Researcher: The target is a histidine kinase from Devosiaceae, possibly just one domain of it: MKPVTLPHPLYVQARGHLEQAIAVLSREPDAAPLIRLLDEAIDIAIELAHLPPSDITILRLTPSDEVRDKTGQE

The starting antibody Fv is: VH: QVHLQQSGAELMKPGASVKISCKATGYTSTVGIIEWVKQRPGHGLEWLGEINTGLGITHYNEKFKGKATFTTDTSSNTAYMQLSSLTSEDSAVYYCSRLLIFYGMAYWGQGTSVTVSS VL: DIVMTQATPSIPVTPGESVSISCRSNKSFLKLLQDMSIYWFLQRPGQSPRLLIFRISKRASGVPDRFSGSGSGTAFTLRISRVEAADVGIYFCLQTYRLPLTFGAGTKLELK

A model of the two together, with the target as the first chain:
Amino acid sequence: MKPVTLPHPLYVQARGHLEQAIAVLSREPDAAPLIRLLDEAIDIAIELAHLPPSDITILRLTPSDEVRDKTGQE
Amino acid sequence: QVHLQQSGAELMKPGASVKISCKATGYTSTVGIIEWVKQRPGHGLEWLGEINTGLGITHYNEKFKGKATFTTDTSSNTAYMQLSSLTSEDSAVYYCSRLLIFYGMAYWGQGTSVTVSS
Amino acid sequence: DIVMTQATPSIPVTPGESVSISCRSNKSFLKLLQDMSIYWFLQRPGQSPRLLIFRISKRASGVPDRFSGSGSGTAFTLRISRVEAADVGIYFCLQTYRLPLTFGAGTKLELK
């Protein structure tokens, strides 16, 4: 069975919250600059949610293992 | 990257309605807020309003309320503007636009010329 | 509504000169929000508008550094140093601070 590429669930969830913030603010004319920032943040969240897995060898949030192993008790 | 492609020029009679399309292409699932802008010679650029294409939320310039109606088809990433009860005052070039604050980018459609003649 | 006024409808220039284009609002913008709210566009004959400046003073990608923007409160300025023939066209400011969005009437830059 070949893997199906799914959007990253945290960014999908974040997008939903950003959309709801826009909906709440939309009846306030003074919110226009904030709504535009939120709209652009949604674009970013969509891009990040669909980013393919990276071949880059940069570790994804395990640098503490290297620090603890190296330092011991620095 | 977003590209906005508008439908072609329209020659219309007074009292008719016309629907202009703005298709967003690129590698995104939705295009976000689309602005609609009118340009007549000697009158500069006038904002007609906007539609959030993902949410369907619209805001209209009160000056054009009842003249313009915005809709969207999210499956094709296409925004629409319908102009009703056309008069010679509606003869203009109409643009759709996407403005991006953080990226420092603005995408404009190529414009759609509407000519209303009797 | 916020009215954006470009008081000068046309500026004749000679290539190599510097020019400033003014845009004024009828209402003061809150400092926190004004940075996000002012754009400058160039429209060449027969073309769609092109973004030059966003956030009052930031150059859009591909815009030469001879274009600069400044301002605060109610007064905003686009400056073009060493004008070239390709700079001919109509320059518009736009505010996105408050709906309805409003453009200045435009300032045409034309060769003498």

Where does it sit?

Modeller: On a mostly helical surface, where acidic E19, D30, D39, E40, D43 and E47 lie among basic R15 and R36 and nonpolar I22, P33, L37, I44 and I46. Every structure and binding outcome here is computed, not measured. Antibody residues carry VH or VL and are numbered sequentially along each chain; unlabelled residues are the target's.

Researcher: Does VH T28W+S29E+Y103L reduce binding to the target?

Modeller: No, predicted binding increases. In CDR-H1, VH T28 only grazes E47, whereas tryptophan's broad ring covers I46, E47 and H50. VH E29 keeps serine's contact with I46, adding a salt bridge to R15 and a hydrogen bond to H50. In CDR-H3, VH L103 loses tyrosine's packing on E40 and I44 but retains the backbone hydrogen bond to E40. The CDR-H1 gains plausibly explain the result, though no change is isolated. This mutant becomes the current lead.

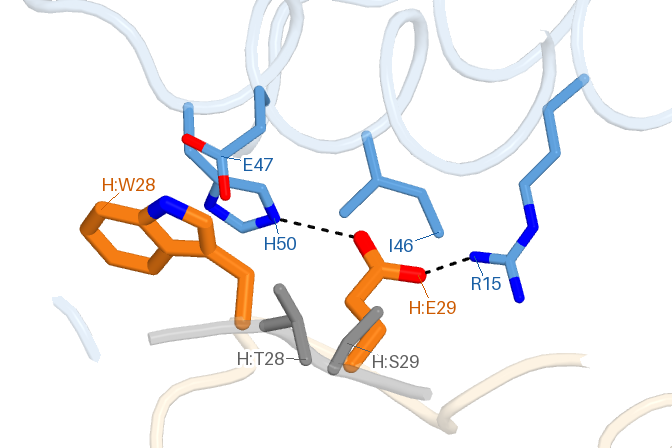
VH T28W+S29E beside R15, I46, E47 and H50, with old side chains gray, new ones orange and target residues blue. Dashes in these pictures mark polar contacts in a single prediction; a bond that most other predictions lack is treated as absent in the text.

Researcher: I'm planning to introduce VH L99T+F102G with VL Y97F. What happens to binding?

Modeller: Predicted binding falls sharply, and no reliable pose emerges. VH L99 and VL Y97 only skim the target, but VH F102 rests against L37 and its backbone bonds to E40. Glycine removes the ring and may make CDR-H3 too flexible.

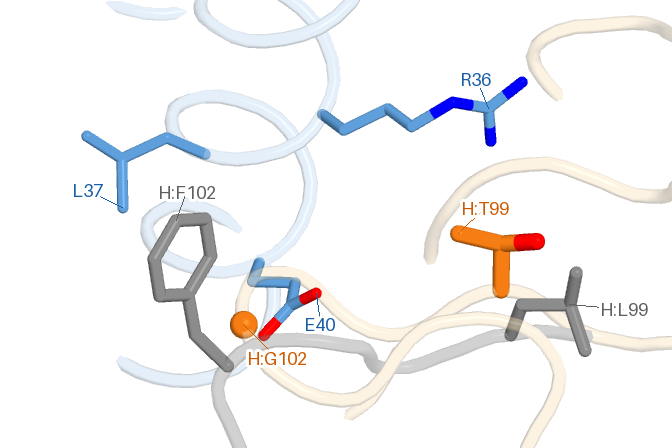
VH L99T+F102G laid onto the lead's pose, near R36, L37 and E40.

Researcher: Would VH R98Q with VL Y97I+L101E tighten or loosen the grip?

Modeller: Loosen it greatly in the prediction, leaving the pose uncertain. Neutral glutamine cannot replace VH R98's salt bridges to D39 and D43, my main suspect. The VL changes also alter a light touch on A32 and P33 and put a charge where leucine lies against R36.

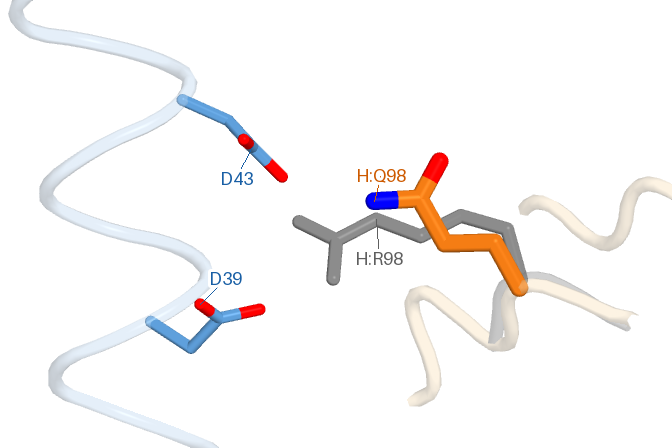
VH R98Q beside D39 and D43.

Researcher: I'm worried VH F102I might wreck binding. Should I be?

Modeller: No, it is predicted to enhance it. Isoleucine keeps the L37 contact and backbone bond to E40, and now packs against R36 and E40, whose side chains have nonpolar stems. VH L99 gains a backbone bond to R36, VH L100 reaches D43 and VH L103 meets E40, although VL L101 leaves R36. The compact, branched side chain seems to seat the loop better. This is now the current lead.

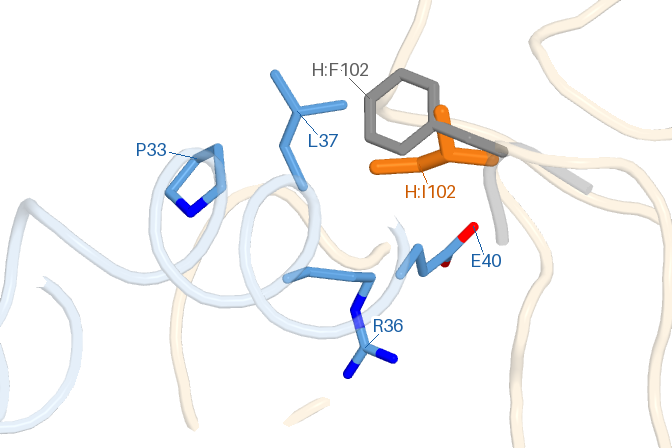
VH F102I among P33, R36, L37 and E40.

Researcher: Does VH T53L+A106D with VL T96S reduce binding?

Modeller: No, computed binding improves. Neither VH position touches the target steadily, before or after. In CDR-L3, VL T96 packs against R36, while the smaller serine just brushes it, A32 and P33. VH E29 gains packing on H50, but the contacts don't really explain the improvement. All three changes join the current lead.

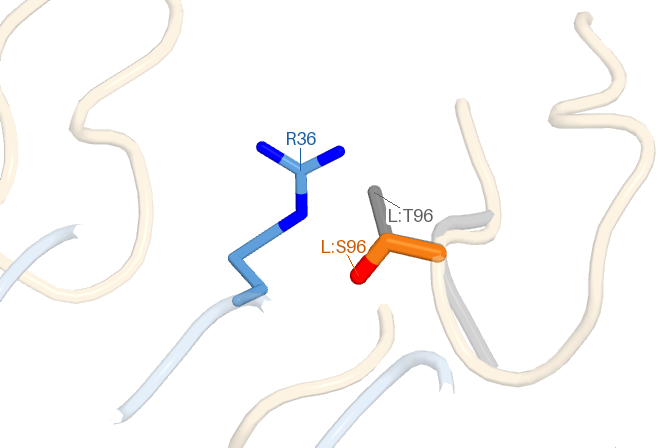
VL T96S beside R36.

Researcher: I'm planning to introduce VH L55P. What happens?

Modeller: Predicted binding decreases. This CDR-H2 leucine lies against E19 and I22, and proline makes no lasting contact. VH W28 also loses E47, and VH E29 its packing on H50. Proline probably lacks the reach, and may constrain the loop.

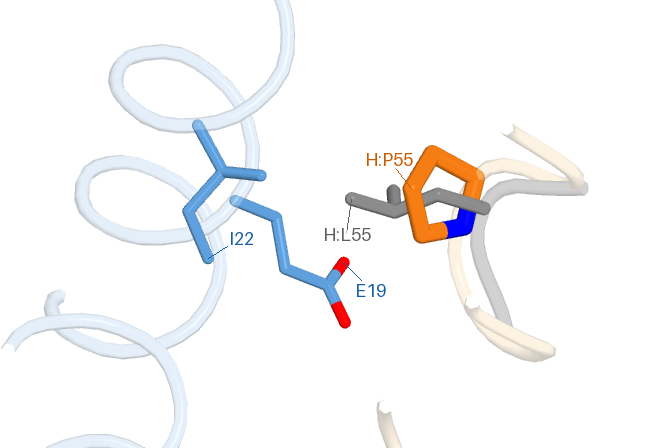
VH L55P beside E19 and I22.

Researcher: Would VH M105T tighten or loosen the grip?

Modeller: Neither, likely: the prediction hardly moves. Neither side chain at this CDR-H3 position holds a target contact. A salt bridge from VH E50 to R36 appears without evident benefit, so the current lead keeps methionine.

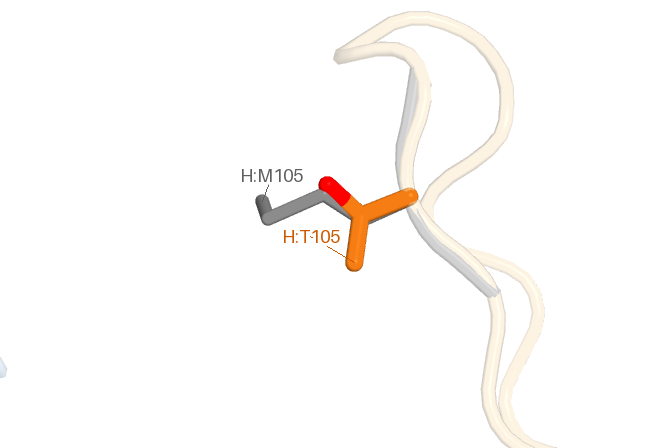
VH M105T, with no target residue close enough to draw.

Researcher: I'm worried about VH L100T. Should I be?

Modeller: Yes, binding is predicted to worsen greatly. Leucine spans E40 and D43; the shorter, polar threonine reaches only E40. VH L99 and VH I102 lose their holds on R36, and new contacts elsewhere, including with L37, don't compensate. Leucine's length and nonpolar bulk apparently help position the whole loop.

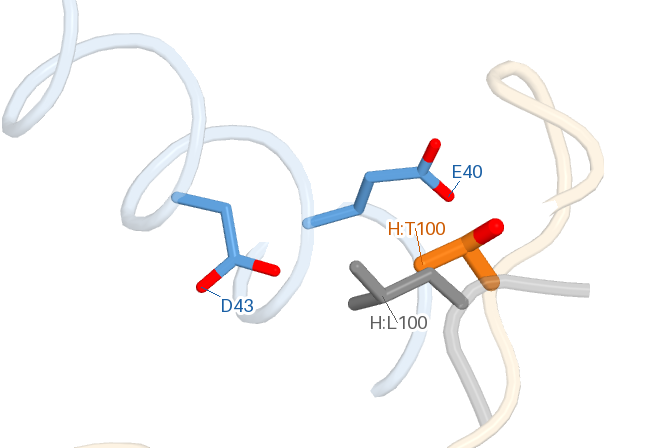
VH L100T near E40 and D43, with the old binder laid onto the new pose.

Researcher: Does VH Y27N+I101W+I102Y reduce binding?

Modeller: Yes, by a wide margin in the prediction. VH N27 loses tyrosine's faint contact with D43, while VH W101 retains isoleucine's contacts with R36 and E40. VH Y102 keeps L37 and the backbone bond but stops packing on R36 and E40. VH L99's bond to R36 and VH L100's contact with D43 also go. The rings may crowd CDR-H3.

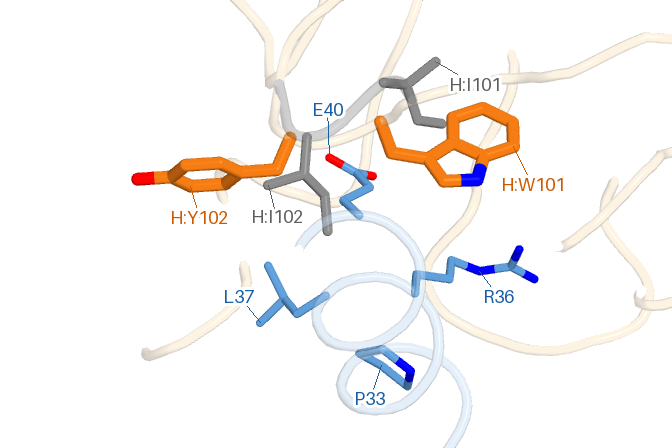
VH I101W+I102Y among P33, R36, L37 and E40.

Researcher: I'm planning VH I101G+I102V with VL L99P. What happens to binding?

Modeller: It drops steeply in the model, with no dependable pose. Both isoleucines pack against R36 and bond to E40 through their backbones; glycine removes one side chain and valine shortens the other. Proline replaces the CDR-L3 leucine touching A32. Lost packing or altered loop shape could be responsible.

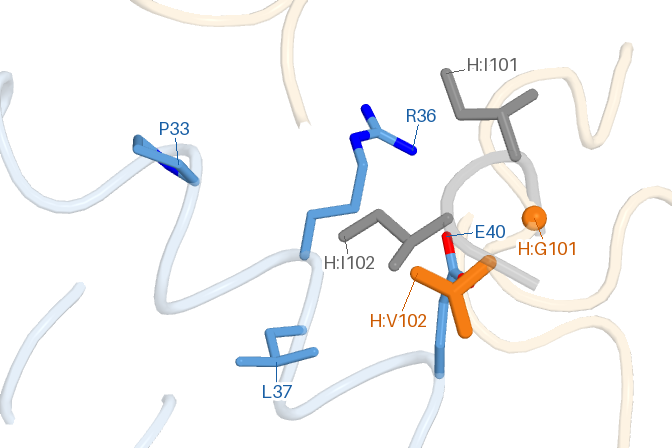
VH I101G+I102V laid onto the lead's pose, near P33, R36, L37 and E40.

Researcher: Would VH W28L+G32A+I102L tighten or loosen the grip?

Modeller: Loosen it considerably, as modelled. VH L28 keeps H50 but gives up I46 and E47. VH A32 skims D39 as glycine does, and VH L102 reproduces isoleucine's contacts. The lost tryptophan surface is the most visible cost, though the other changes may contribute.

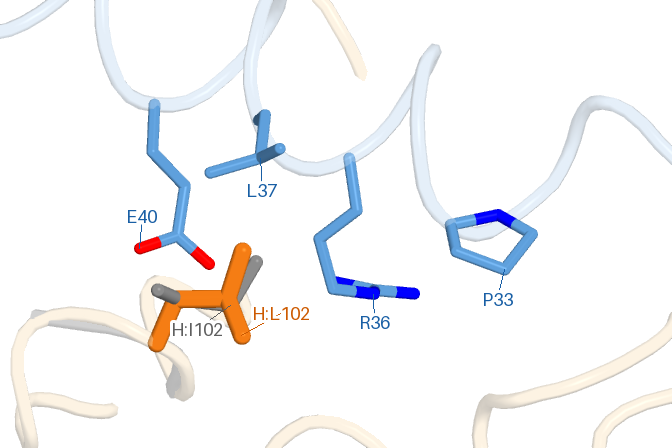
VH I102L among P33, R36, L37 and E40.

Researcher: I'm worried VH Y27H+L103V with VL R98K might wreck binding. Should I be?

Modeller: Yes, it is predicted to weaken. VH H27 trades a faint D43 contact for packing on I46, while VH W28 loses E47. VH V103 keeps the backbone bond but not the packing on E40 and I44 that leucine makes in the current lead. VL K98 preserves the salt bridge to D30, so lost packing seems the likelier cause.

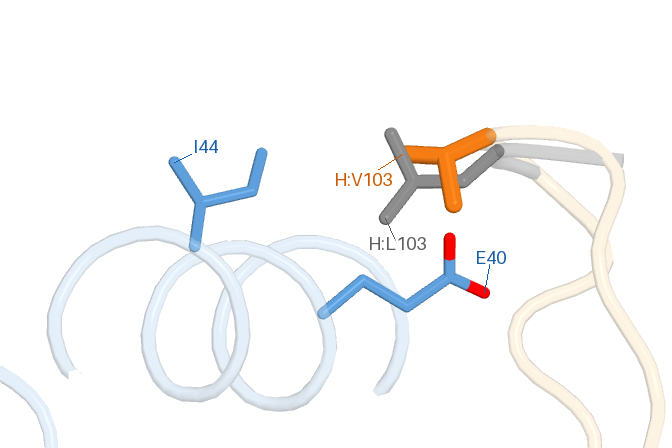
VH L103V beside E40 and I44.

Researcher: Does VH Y27L+I33Q with VL L99R reduce binding?

Modeller: Yes, predicted binding is far weaker, and the contacts say little about why. VH L27 loses only the glancing D43 contact. VH Q33 still packs on D39 and bonds to it through the backbone, and VL R99 still meets A32. Polar side chains may simply suit these two nonpolar positions poorly.

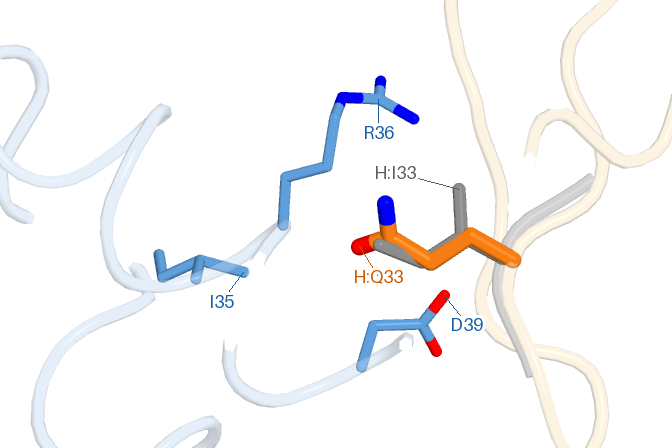
VH I33Q near I35, R36 and D39.

Researcher: I'm planning to introduce VH E29L+T58A+I102F. What happens?

Modeller: Computed binding decreases heavily. VH L29 loses glutamate's salt bridge to R15, hydrogen bond to H50 and packing. VH position 58 has no steady contact either way. Restoring VH F102 sheds packing on R36 and E40, along with VH L99's bond to R36. That reverses an earlier gain, so the lost glutamate probably shares the blame.

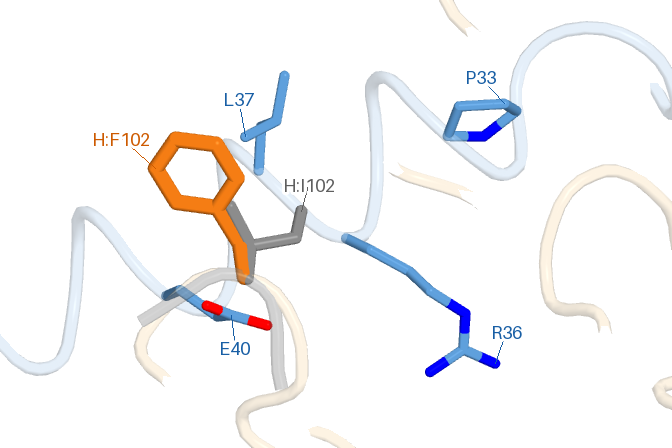
VH I102F among P33, R36, L37 and E40.

Researcher: Would VH I102M with VL R98Y+L99I tighten or loosen the grip?

Modeller: Loosen it a great deal, by prediction. VH M102 holds L37 and E40 but misses R36. Uncharged VL Y98 loses the salt bridge to D30, while VL I99 stays against A32. Either loss could matter.

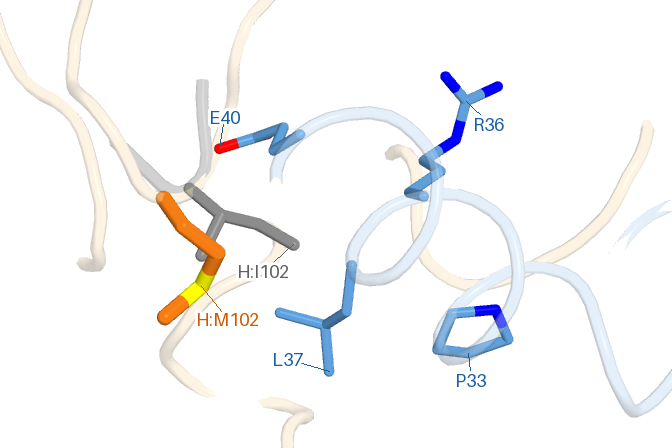
VH I102M among P33, R36, L37 and E40.

Researcher: I'm worried VH G54N might wreck binding. Should I be?

Modeller: No, it seems to leave predicted binding alone. Glycine has no steady contact, and asparagine adds a hydrogen bond to E19. That bond may merely replace one with water. The current lead keeps glycine.

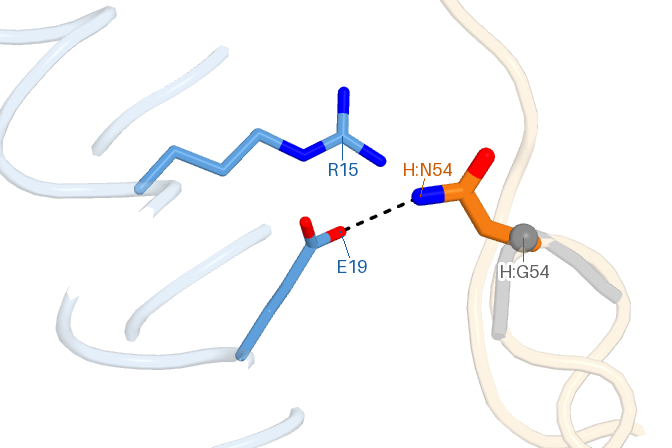
VH G54N near R15 and E19.

Researcher: Does VH R98Y+L103W with VL S96A reduce binding?

Modeller: Yes, severely in the prediction, and no trustworthy pose forms. Tyrosine removes the charge that pairs with D39 and D43, and tryptophan adds bulk where leucine meets E40 and I44. VL S96 has only marginal contacts to lose. As with VH R98Q, the missing arginine is a suspect, but it never changes alone.

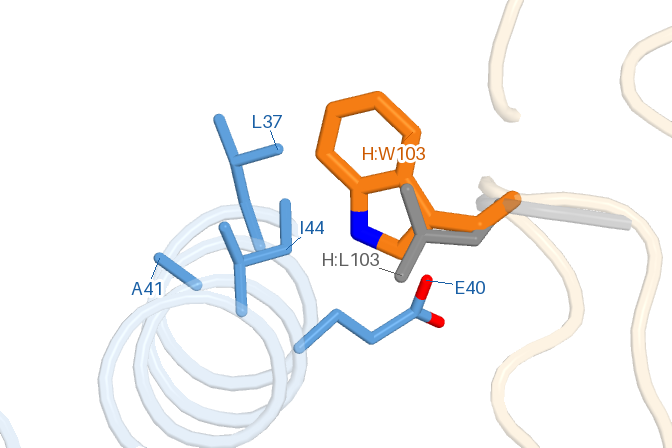
VH L103W laid onto the lead's pose, near L37, E40, A41 and I44.

Researcher: I'm planning VH Y27G+L55R with VL S96A. What happens to binding?

Modeller: Predicted binding decreases substantially. VH R55 forms a salt bridge with E19 but, like proline, gives up I22. VH G27 loses the faint D43 contact, VL A96 grazes only R36, and VH I101 stops packing on R36. The new charge pair apparently cannot offset the combined losses.

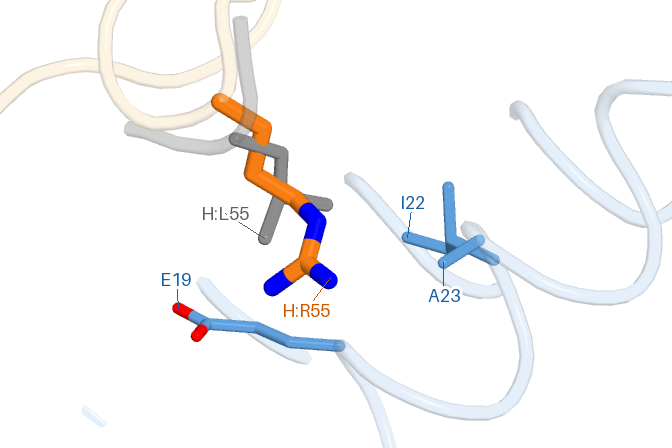
VH L55R near E19, I22 and A23.

Researcher: Which design is best overall?

Modeller: The one carrying VH T28W+S29E+T53L+F102I+Y103L+A106D and VL T96S. It is predicted to bind far better than the start, with a confidently modelled interface: VH: QVHLQQSGAELMKPGASVKISCKATGYWETVGIIEWVKQRPGHGLEWLGEINLGLGITHYNEKFKGKATFTTDTSSNTAYMQLSSLTSEDSAVYYCSRLLIILGMDYWGQGTSVTVSS VL: DIVMTQATPSIPVTPGESVSISCRSNKSFLKLLQDMSIYWFLQRPGQSPRLLIFRISKRASGVPDRFSGSGSGTAFTLRISRVEAADVGIYFCLQSYRLPLTFGAGTKLELK

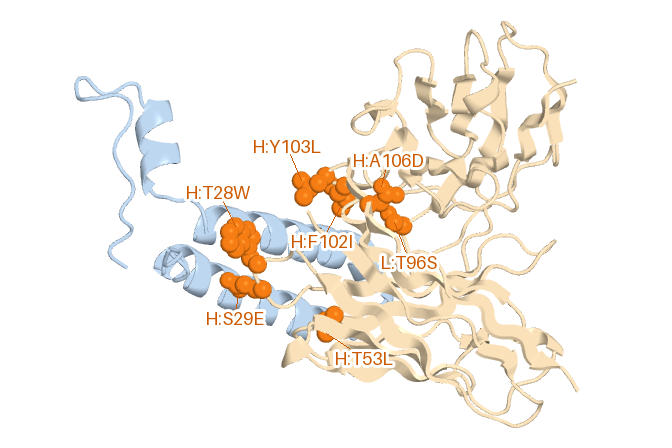
The whole final complex, target pale blue and binder pale orange, with side chains that differ from the start as orange spheres.

Researcher: So what does this target want from a binder?

Modeller: The predictions favor a CDR-H3 whose backbone at VH 101 to 103 bonds to E40, with aliphatic side chains lying across R36, L37, E40, D43 and I44. Single changes support leucine over threonine at VH 100, isoleucine over phenylalanine at VH 102, and leucine over proline at VH 55, against E19 and I22.

With evidence only from combined changes, they also favor a broad aromatic at VH 28 over I46, E47 and H50, glutamate at VH 29 facing R15, arginine at VH 98 for D39 and D43, and a positive charge at VL 98 for D30. VH E35's salt bridge to R36 and the contacts of VH I57 and VH H59 with S26 persist but are untested.

Avoid shrinking the nonpolar side chains that pack on the target or neutralizing those charges, and be wary of glycine or large rings at VH 101 to 103. An extra polar contact alone does not assure better predicted binding.